The target is an RNA-binding S4 domain-containing protein from Thermodesulfobacteriota: MTEQAVRSAVIHTPFIELDKLLKRENLAATGGEAGLLIAAGLVRVNGEIERRKRRKLYPGDRVATGEKRLEVVTVLQE

The starting binder is an antibody Fv: VH: EVQLVESGGGLVQPGGSLRLSCAASGFTLSYANMHWVRQAPGKGLEWVASIVTFIGDTSYADSVKGRFTISADTSKNTAYLQMNSLRAEDTAVYYCARLGVDDDEDDDDYLIQKLYWGQGTLVTVSS VL: DIQMTQSPSSLSASVGDRVTITCRASQSDLYTLAWYQQKPGKAPKLLIYSGSKLESGVPSRFSGSRSGTDFTLTISSLQPEDFATYYCQQLYDPRLTFGQGTKVEIK

Structure prediction before any mutation:
């Protein structure tokens, strides 16, 4: 397909958990919606389906759901 | 109590159309993953289609892609399967199913997934 | 393509027998693997979810296990009500994939 911009998800901690990232980035409105996306196999981390709702995401990790693409970055990488 | 009630099955000629309904109660379709699964007489279970209602994501089995459309009307709490260009091989009992999701009490990293099934509606495609 | 190969396609057994049904998945995903029992004219009934967890109200003679990509349903002592067709199921990429089914018949 054509280029899909990978958007940065800036974190101020060493990591963020997958379900919290999905909520924070408005890919899910609630924890329940985030859980459903993960359970349905609609979320990939670094290209692989991720089943863990509490998967720790570090700077450099990439998250995809549908056509949305995110890369976790730290404030120290500016 | 979660309930799914399918309706709209019946006898239809090849090439015809039919719309199945899945009326849901005990949960809201606003935030749901819904599926249609069919079973031809004497045969196994075959997944047909799915929808994740709050993002509008739909998926279809290759055998029905381009002919069937899954949708949901959240105001009526009802999911639908629009079946066009029906063929004899589409003859089956059609089940509606909901993916239920909860936390896994034994492992807080993971989720429990269970399907809740309706009782099915028969579609017969015959001359 | 996600595929599940279930074996055997049928078996004959007596009350009290130990019965084993195997499902080989093209991809291993313990957390979405389920086993169902289905009797004629009825919707599938969940027995085992997440590979090995027993559904509420299902007798403890049913158990599920995994070795690599091979998943097994075991009935430790077959009862008259257990004669039915059994299916394995997984969910990948919001698709549901079912095994072909195993019919357990009375000998």
């Amino acid at each position: 397909m054509t280029e899909q911009a990978v958007r940065s998800a800036v974190i101020h901690t060493p990591f963020i958990e997958l379900d919290k990232l999905l909520k924070r980035e408005n890919l899910a409105a609630t924890g329940g919606e985030a859980g459903l996306l993960i359970a349905a196999g609609l979320v990939r981390v670094n290209g692989e389906i991720e089943r863990r709702k509490r998967r720790k995401l570090y700077p450099g990790d990439r998250v995809a759901t549908g056509e949305k693409r995110l890369e976790v970055v730290t404030v120290l990488q500016e | 109590e979660v309930q799914l009630v399918e309706s709209g099955g019946g006898l239809v000629q090849p090439g015809g159309s039919l719309r199945l309904s899945c009326a849901a109660s005990g949960f809201t379709l606003s935030y749901a993953n819904m599926h249609w699964v069919r079973q031809a007489p004497g045969k196994g279970l075959e997944w047909v289609a799915s929808i994740v209602t709050f993002i509008g994501d739909t998926s279809y089995a290759d055998s029905v892609k381009g002919r069937f459309t899954i949708s949901a009307d959240t105001s009526k709490n009802t999911a639908y399967l629009q079946m066009n260009s029906l063929r004899a091989e589409d003859t089956a009992v059609y089940y509606c199913a909901r993916l239920g999701v909860d936390d896994d009490e034994d492992d807080d990293d993971y989720l429990i997934q269970k399907l809740y099934w309706g009782q099915g509606t028969l579609v017969t495609v015959s001359s | 393509d996600i595929q599940m190969t279930q074996s055997p396609s049928s078996l004959s057994a007596s009350v009290g027998d130990r019965v084993t049904i195997t499902c080989r998945a093209s991809q291993s995903d313990l957390y979405t693997l389920a086993w169902y029992q289905q009797k004629p004219g009825k919707a599938p009934k969940l027995l085992i979810y997440s590979g090995s967890k027993l559904e509420s109200g299902v007798p403890s003679r049913f158990s599920g296990s995994r070795s690599g990509t091979d998943f097994t349903l075991t009935i430790s002592s077959l009862q008259p009500e257990d004669f039915a067709t059994y299916y394995c199921q997984q969910l990948y990429d919001p698709r549901l994939t079912f095994g072909q089914g195993t019919k357990v018949e009375i000998k």

H: and L: mark the binder's heavy and light chains, numbered sequentially rather than by an antibody scheme; unprefixed residues belong to the target. All structures and binding changes here are computed, and none has been confirmed by measurement.

The site has a largely hydrophobic helical stretch, from Glu33 to Ala40, and a loop region rich in positive charge, with Arg44, Arg51, Arg52, Lys53 and Arg54. The heavy chain covers the helix and runs its CDR-H3 along the basic loop. The light chain meets Ala40, Leu42, Arg44 and Arg51.

## Trial 1: H:33 and H:109

The binder is altered by H:Asn33Leu/H:Asp109Asn, and its predicted grip tightens. Leucine keeps the asparagine's contact with Leu36 and is plausibly a better partner for that nonpolar side chain. H:Asn109 stops packing on Arg52 but retains the main-chain hydrogen bond with Lys53. Elsewhere, H:Gln113 and L:Asp93 gain hydrogen bonds to the backbone of Ala39 and Ala40, respectively. Either swap could be responsible, and both enter the running best.

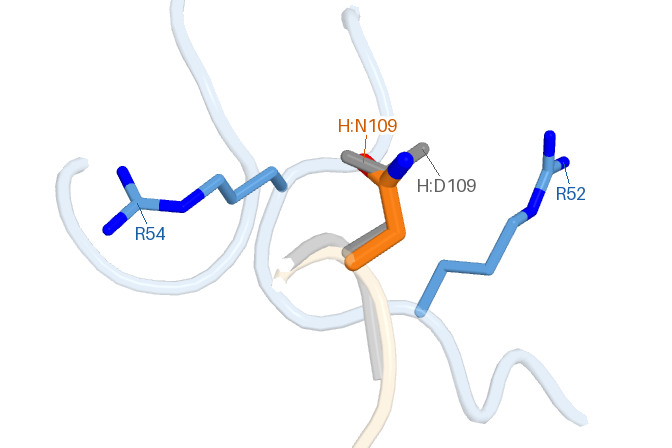
H:Asp109Asn beside Arg52 and Arg54, with the old side chain gray, the new one orange and target residues blue. Only one of the repeated predictions is pictured each time, with dashes for its possible hydrogen bonds; some don't hold up in repeat predictions, and the text doesn't count them.

## Trial 2: H:32 and H:101

Our model suggests that H:Ala32Leu/H:Val101Phe greatly hinders recognition of the target. H:Leu32 reaches Leu36 and Leu37, where alanine only grazed Leu36, and phenylalanine keeps the valine's contacts with Leu36 and Ala39. However, H:Leu33 comes off Leu36, and H:Leu111 leaves Ile38 and Lys53. The added bulk seems to displace neighbors that already fit, and the pair is dropped.

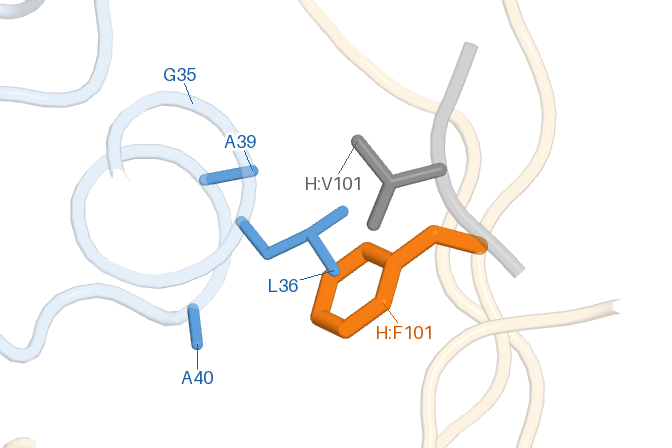
H:Val101Phe with target Gly35, Leu36, Ala39 and Ala40.

## Trial 3: H:31 and H:108

Introducing H:Tyr31Gln/H:Asp108Trp increases predicted affinity. Tyrosine only packed on Glu33, whereas glutamine also hydrogen-bonds to it, an amide being a natural donor to a carboxylate. Tryptophan gives up the aspartate's salt bridge and backbone hydrogen bond to Arg54 but still lies against it, as aromatic rings often do with arginine. H:Asn109 also regains Arg52. Both swaps are carried forward.

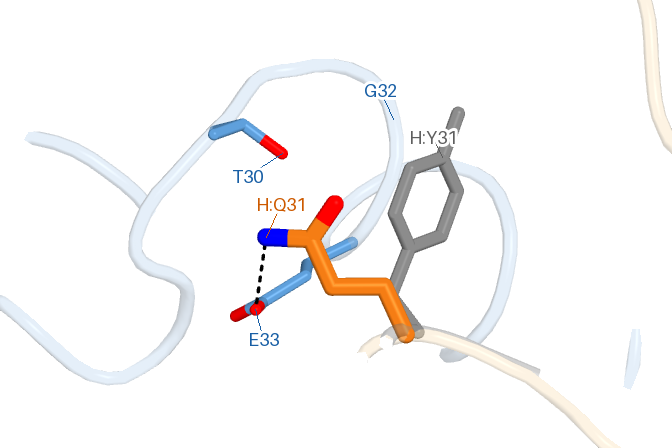
H:Tyr31Gln with target Thr30, Gly32 and Glu33.

## Trial 4: H:32 and L:92

Judged against the running best, the H:Ala32Val/L:Tyr92Glu variant has a looser modelled hold. Valine, like alanine, scarcely reaches Leu36. Glutamate loses the tyrosine's packing on Ile49 and forms no salt bridge with nearby Arg51. The lost packing is the likelier cause, and neither swap stays.

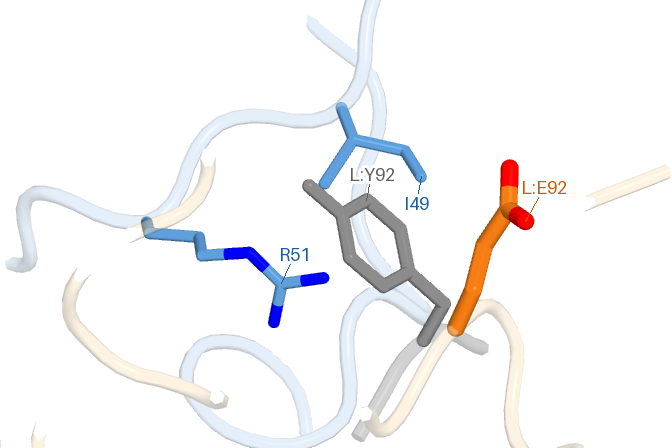
L:Tyr92Glu with target Ile49 and Arg51.

## Trial 5: H:99 and L:32

The H:Leu99Asn/L:Thr32Glu change is predicted to hurt binding badly. H:99 only brushes Leu36 either way. Threonine packed on Arg51, but glutamate finds no lasting contact, and L:Asp29 loses its own salt bridge to that arginine. Adding an acid near an existing ion pair may disrupt it, though the polar swap at H:99 could also contribute. Both are discarded.

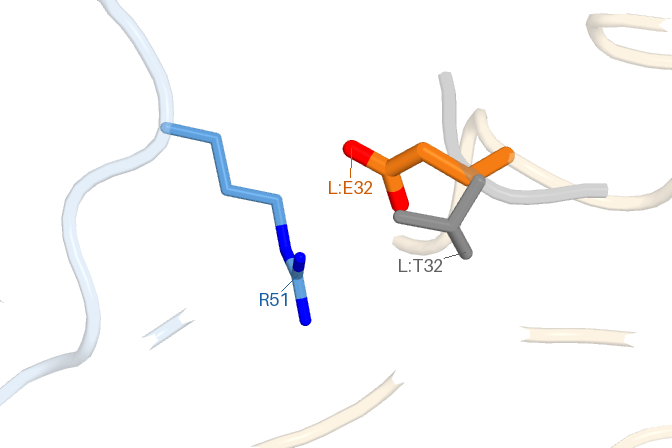
L:Thr32Glu beside target Arg51.

## Trial 6: H:33 and H:109

With H:Leu33Asn/H:Asn109Asp, the binder's computed grip loosens sharply. This undoes the first trial's swaps. H:Asn33 adds a hydrogen bond to the Leu36 backbone, and H:Asp109 a main-chain bond with Arg54. Meanwhile H:Gln113 loses its bond to Ala39, H:Gln31 its packing on Glu33, and L:Thr32 its packing on Arg51. The new bonds apparently do not repay these losses, so H:Leu33 and H:Asn109 remain.

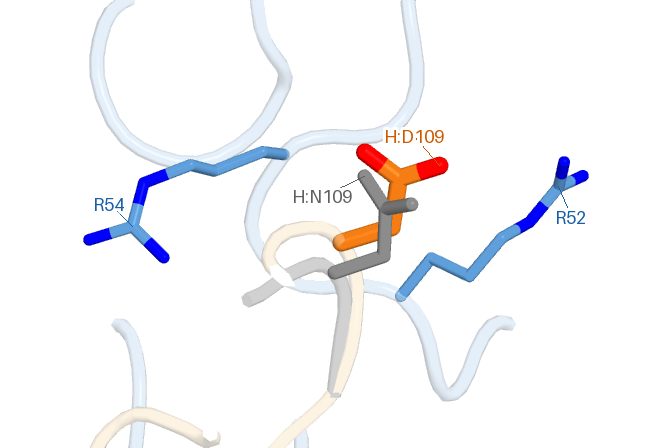
H:Asn109Asp with target Arg52 and Arg54.

## Trial 7: L:92 and L:94

The model suggests that L:Tyr92Arg/L:Pro94Ala enhances recognition. Arginine preserves the tyrosine's packing on Ile49, although it brings positive charge close to Arg44 and Arg51. Alanine still touches Leu42 and, unlike proline, has a backbone NH to donate. It now makes a main-chain hydrogen bond with Ala40, and L:Asp93 adds one with Gly41. This closer backbone pairing may outweigh the repulsion. Both swaps join the running best.

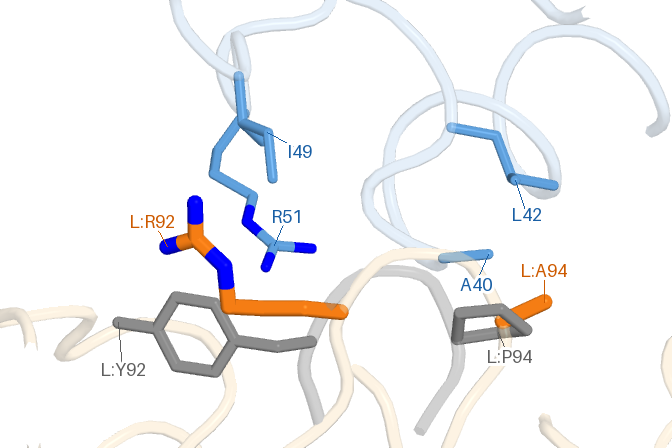
L:Tyr92Arg/L:Pro94Ala with target Ala40, Leu42, Ile49 and Arg51.

## Trial 8: H:109 and L:92

Introducing H:Asn109Trp/L:Arg92Ile lowers expected affinity. Tryptophan keeps the asparagine's contacts and adds packing on Arg54. Isoleucine removes the charge repulsion but hardly touches Ile49. As with glutamate earlier, this suggests that reaching Ile49 matters more than charge at L:92, although the tryptophan may carry its own cost. Neither is kept.

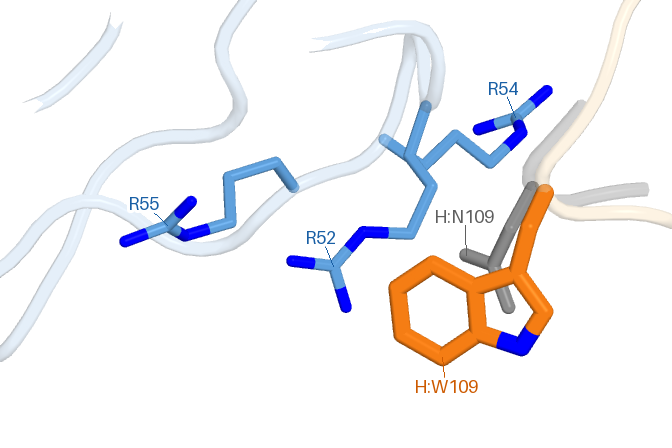
H:Asn109Trp with target Arg52, Arg54 and Arg55.

## Trial 9: H:54 and H:99

Against the running best, H:Phe54Arg/H:Leu99Arg has a far looser predicted hold. H:Arg54 leaves the phenylalanine's place on Leu36 and Leu37, forming a salt bridge with Glu33 and a hydrogen bond to the Leu27 backbone. H:Gln31 loses Glu33 altogether. H:Arg99 bonds to the backbone of Ala39, which leucine only grazed. These polar gains seem a poor exchange for covering the helix's leucines, and the variant is set aside.

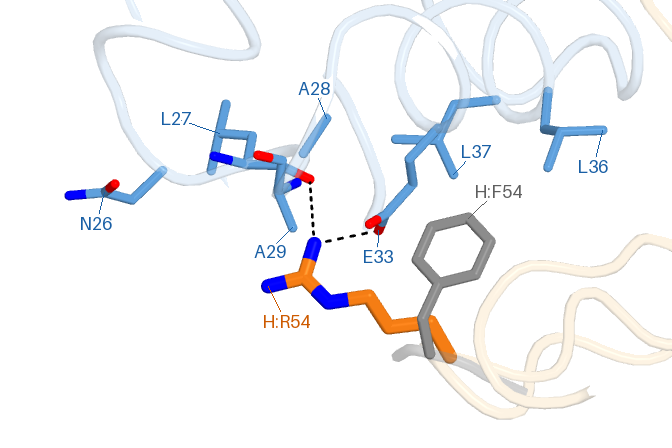
H:Phe54Arg with target Leu27, Ala28, Glu33, Leu36 and Leu37 among the residues drawn.

## Trial 10: L:93 and L:94

The L:Asp93Ala/L:Ala94Ser change hurts binding in the model. The main-chain bonds with Ala40 and Gly41 survive, and serine packs on Leu42 as alanine did. What disappears is the salt bridge from L:Asp93 to Arg44, making it the most likely explanation. The running best is unchanged.

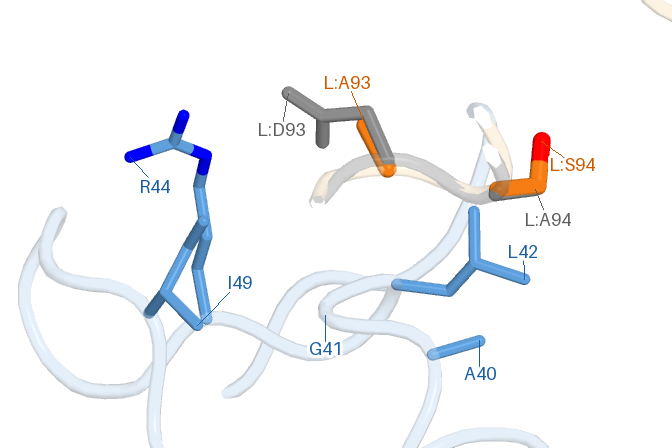
L:Asp93Ala/L:Ala94Ser with target Ala40, Gly41, Leu42, Arg44 and Ile49.

## Trial 11: H:54 and L:91

The binder takes H:Phe54Tyr/L:Leu91Ile, and its predicted grip slackens. Isoleucine reproduces the leucine's packing on Ala40 and backbone bond to Arg51. Tyrosine differs from phenylalanine only by a hydroxyl, yet it leaves Leu36 and Leu37 and rests on Ala29 and Glu33. Together with the arginine variant, this hints that the patch prefers a wholly nonpolar side chain. Both swaps are dropped.

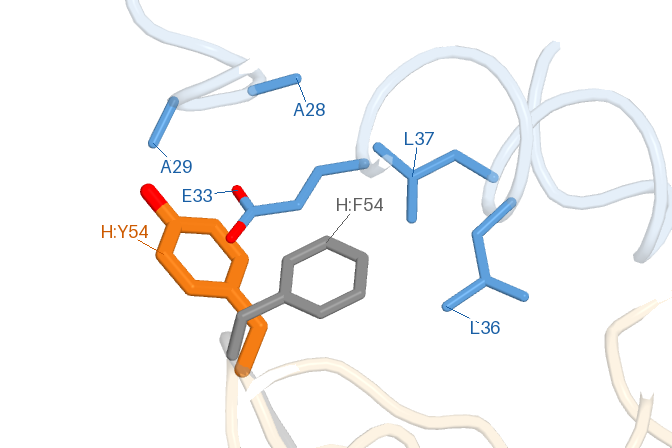
H:Phe54Tyr with target Ala28, Ala29, Glu33, Leu36 and Leu37.

## Trial 12: H:101 and H:103

Our model suggests that H:Val101Ile/H:Asp103Val has little effect on recognition. Isoleucine stays on Leu36 and trades Ala39 for Gly35, while H:Leu111 loses Ile38. Valine at H:103 gives up the salt bridge with Lys53. That bridge may be worth little, or the isoleucine may offset its loss. The running best stands.

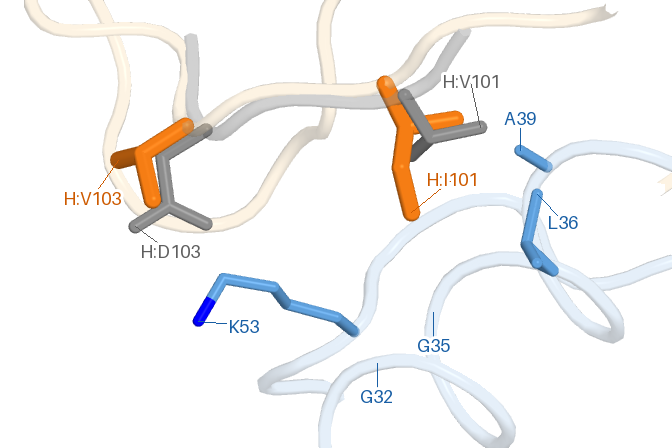
H:Val101Ile/H:Asp103Val with target Gly32, Gly35, Leu36, Ala39 and Lys53.

## Trial 13: L:91 and L:94

Introducing L:Leu91Trp/L:Ala94Ile decreases computed affinity. Tryptophan still packs on Ala40 and bonds to the Ala39 backbone, while the backbone bond to Arg51 passes from L:91 to L:Arg92. Isoleucine loses the alanine's contact with Leu42, and L:Asp93 loses its main-chain bonds with Ala40 and Gly41. The larger side chains probably push CDR-L3 out of position, and neither is retained.

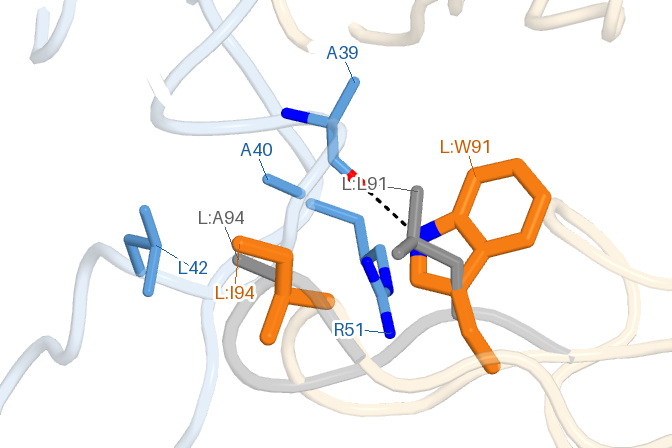
L:Leu91Trp/L:Ala94Ile with target Ala39, Ala40, Leu42 and Arg51.

## Trial 14: H:99 and L:29

Compared with the running best, H:Leu99Lys/L:Asp29Ile is predicted to hold far more loosely. Lysine hydrogen-bonds to the Ala39 backbone, but H:Gln113 loses its bond there. Isoleucine cannot replace the aspartate's salt bridge with Arg51 and loses touch with the target; H:Tyr110 also leaves Arg51. New heavy-chain packing on Ala40 and Leu42 apparently cannot compensate, so the pair is discarded.

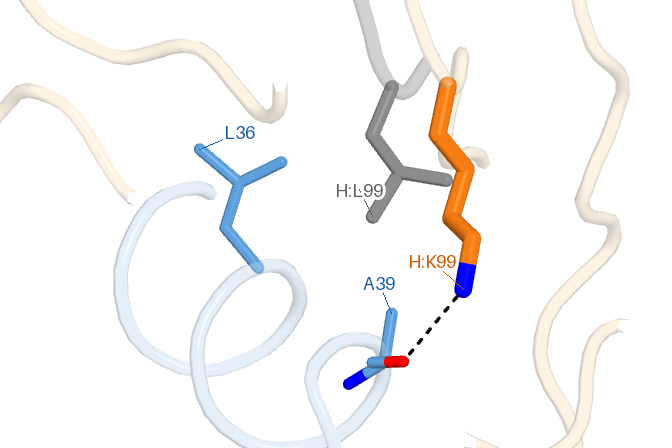
H:Leu99Lys with target Leu36 and Ala39.

## Trial 15: H:31 and H:108

The H:Gln31His/H:Trp108Gln change is roughly neutral for predicted binding. Histidine packs on Glu33 and hydrogen-bonds to it, just as glutamine does. Tryptophan's link to Arg54 in the running best is through its backbone, and glutamine makes a side-chain hydrogen bond instead. Both positions appear to tolerate alternatives that keep their partners, but the running best stays.

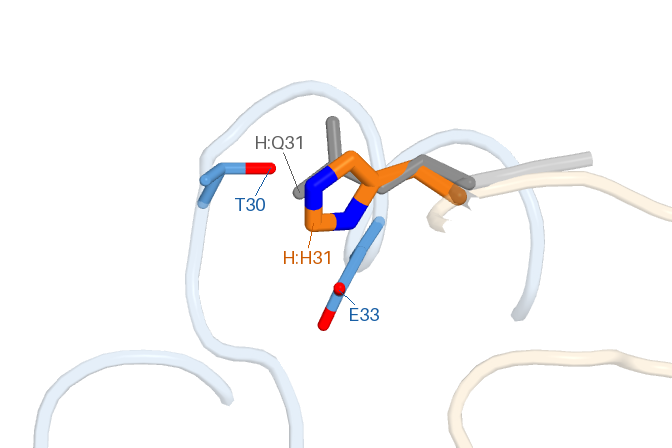
H:Gln31His with target Thr30 and Glu33.

## Trial 16: L:29 and L:93

Altered by L:Asp29Glu/L:Asp93Phe, the binder has a weaker modelled grip. Glutamate preserves the salt bridge with Arg51. Phenylalanine gains packing on Ile49 but loses the salt bridge with Arg44 and the main-chain bond with Gly41. As with alanine at L:93, losing the acid is the probable cause, and neither swap is kept.

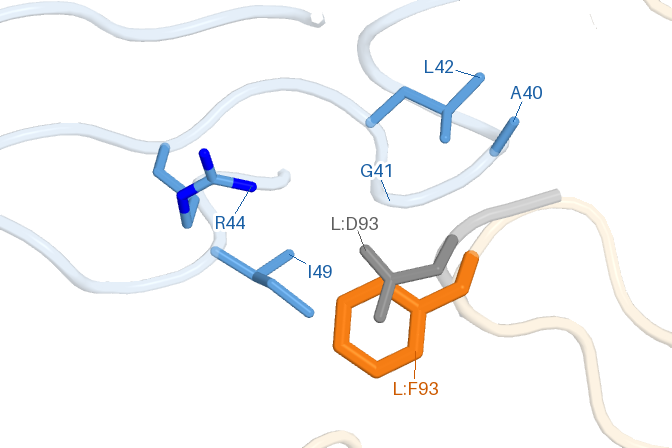
L:Asp93Phe with target Ala40, Gly41, Leu42, Arg44 and Ile49.

## The final design

The overall best comes from trial 7: VH: EVQLVESGGGLVQPGGSLRLSCAASGFTLSQALMHWVRQAPGKGLEWVASIVTFIGDTSYADSVKGRFTISADTSKNTAYLQMNSLRAEDTAVYYCARLGVDDDEDDWNYLIQKLYWGQGTLVTVSS VL: DIQMTQSPSSLSASVGDRVTITCRASQSDLYTLAWYQQKPGKAPKLLIYSGSKLESGVPSRFSGSRSGTDFTLTISSLQPEDFATYYCQQLRDARLTFGQGTKVEIK

It carries H:Tyr31Gln/H:Asn33Leu/H:Asp108Trp/H:Asp109Asn/L:Tyr92Arg/L:Pro94Ala. It is predicted to bind far better than the starting design, with a confidently modelled interface.

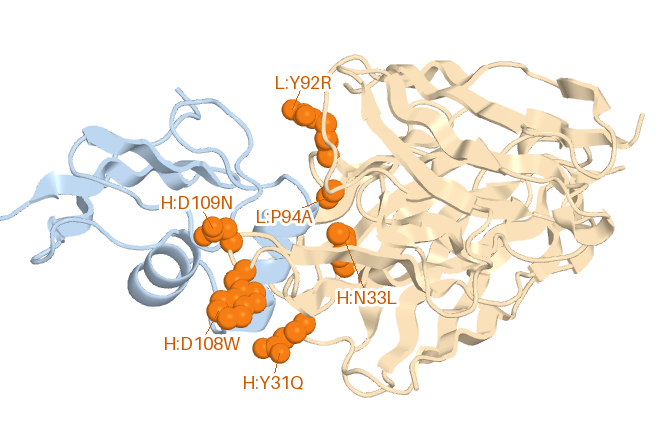
The final complex, with the target pale blue, the binder pale orange and side chains that differ from the start as orange spheres.

## What this target wants

Every swap was tested with a partner, so these preferences are inferences. On the helix, the predictions favor nonpolar cover for Leu36 and Leu37: phenylalanine at H:54, leucine at H:33 and a modest aliphatic side chain at H:101. Glu33 suits a hydrogen-bond donor at H:31, either glutamine or histidine.

In the basic region, they favor acids at L:29 for Arg51 and L:93 for Arg44, with L:Thr32 and H:Tyr110 packing on Arg51. Charge complementarity is not required everywhere: neutral residues serve at H:108 and H:109, and the acid at H:103 may be dispensable. CDR-L3 does best with leucine at L:91, a side chain at L:92 that reaches Ile49, and alanine at L:94, whose backbone can pair with Ala40.

The predictions argue against extra bulk at H:32, L:91 and L:94, a large ring at H:101, polar groups at H:54, and glutamate at L:32. Every variant with a polar or charged H:99 also fares much worse, although leucine there hardly touches the target. Throughout, a new contact tends to be a poor bargain when it displaces established ones.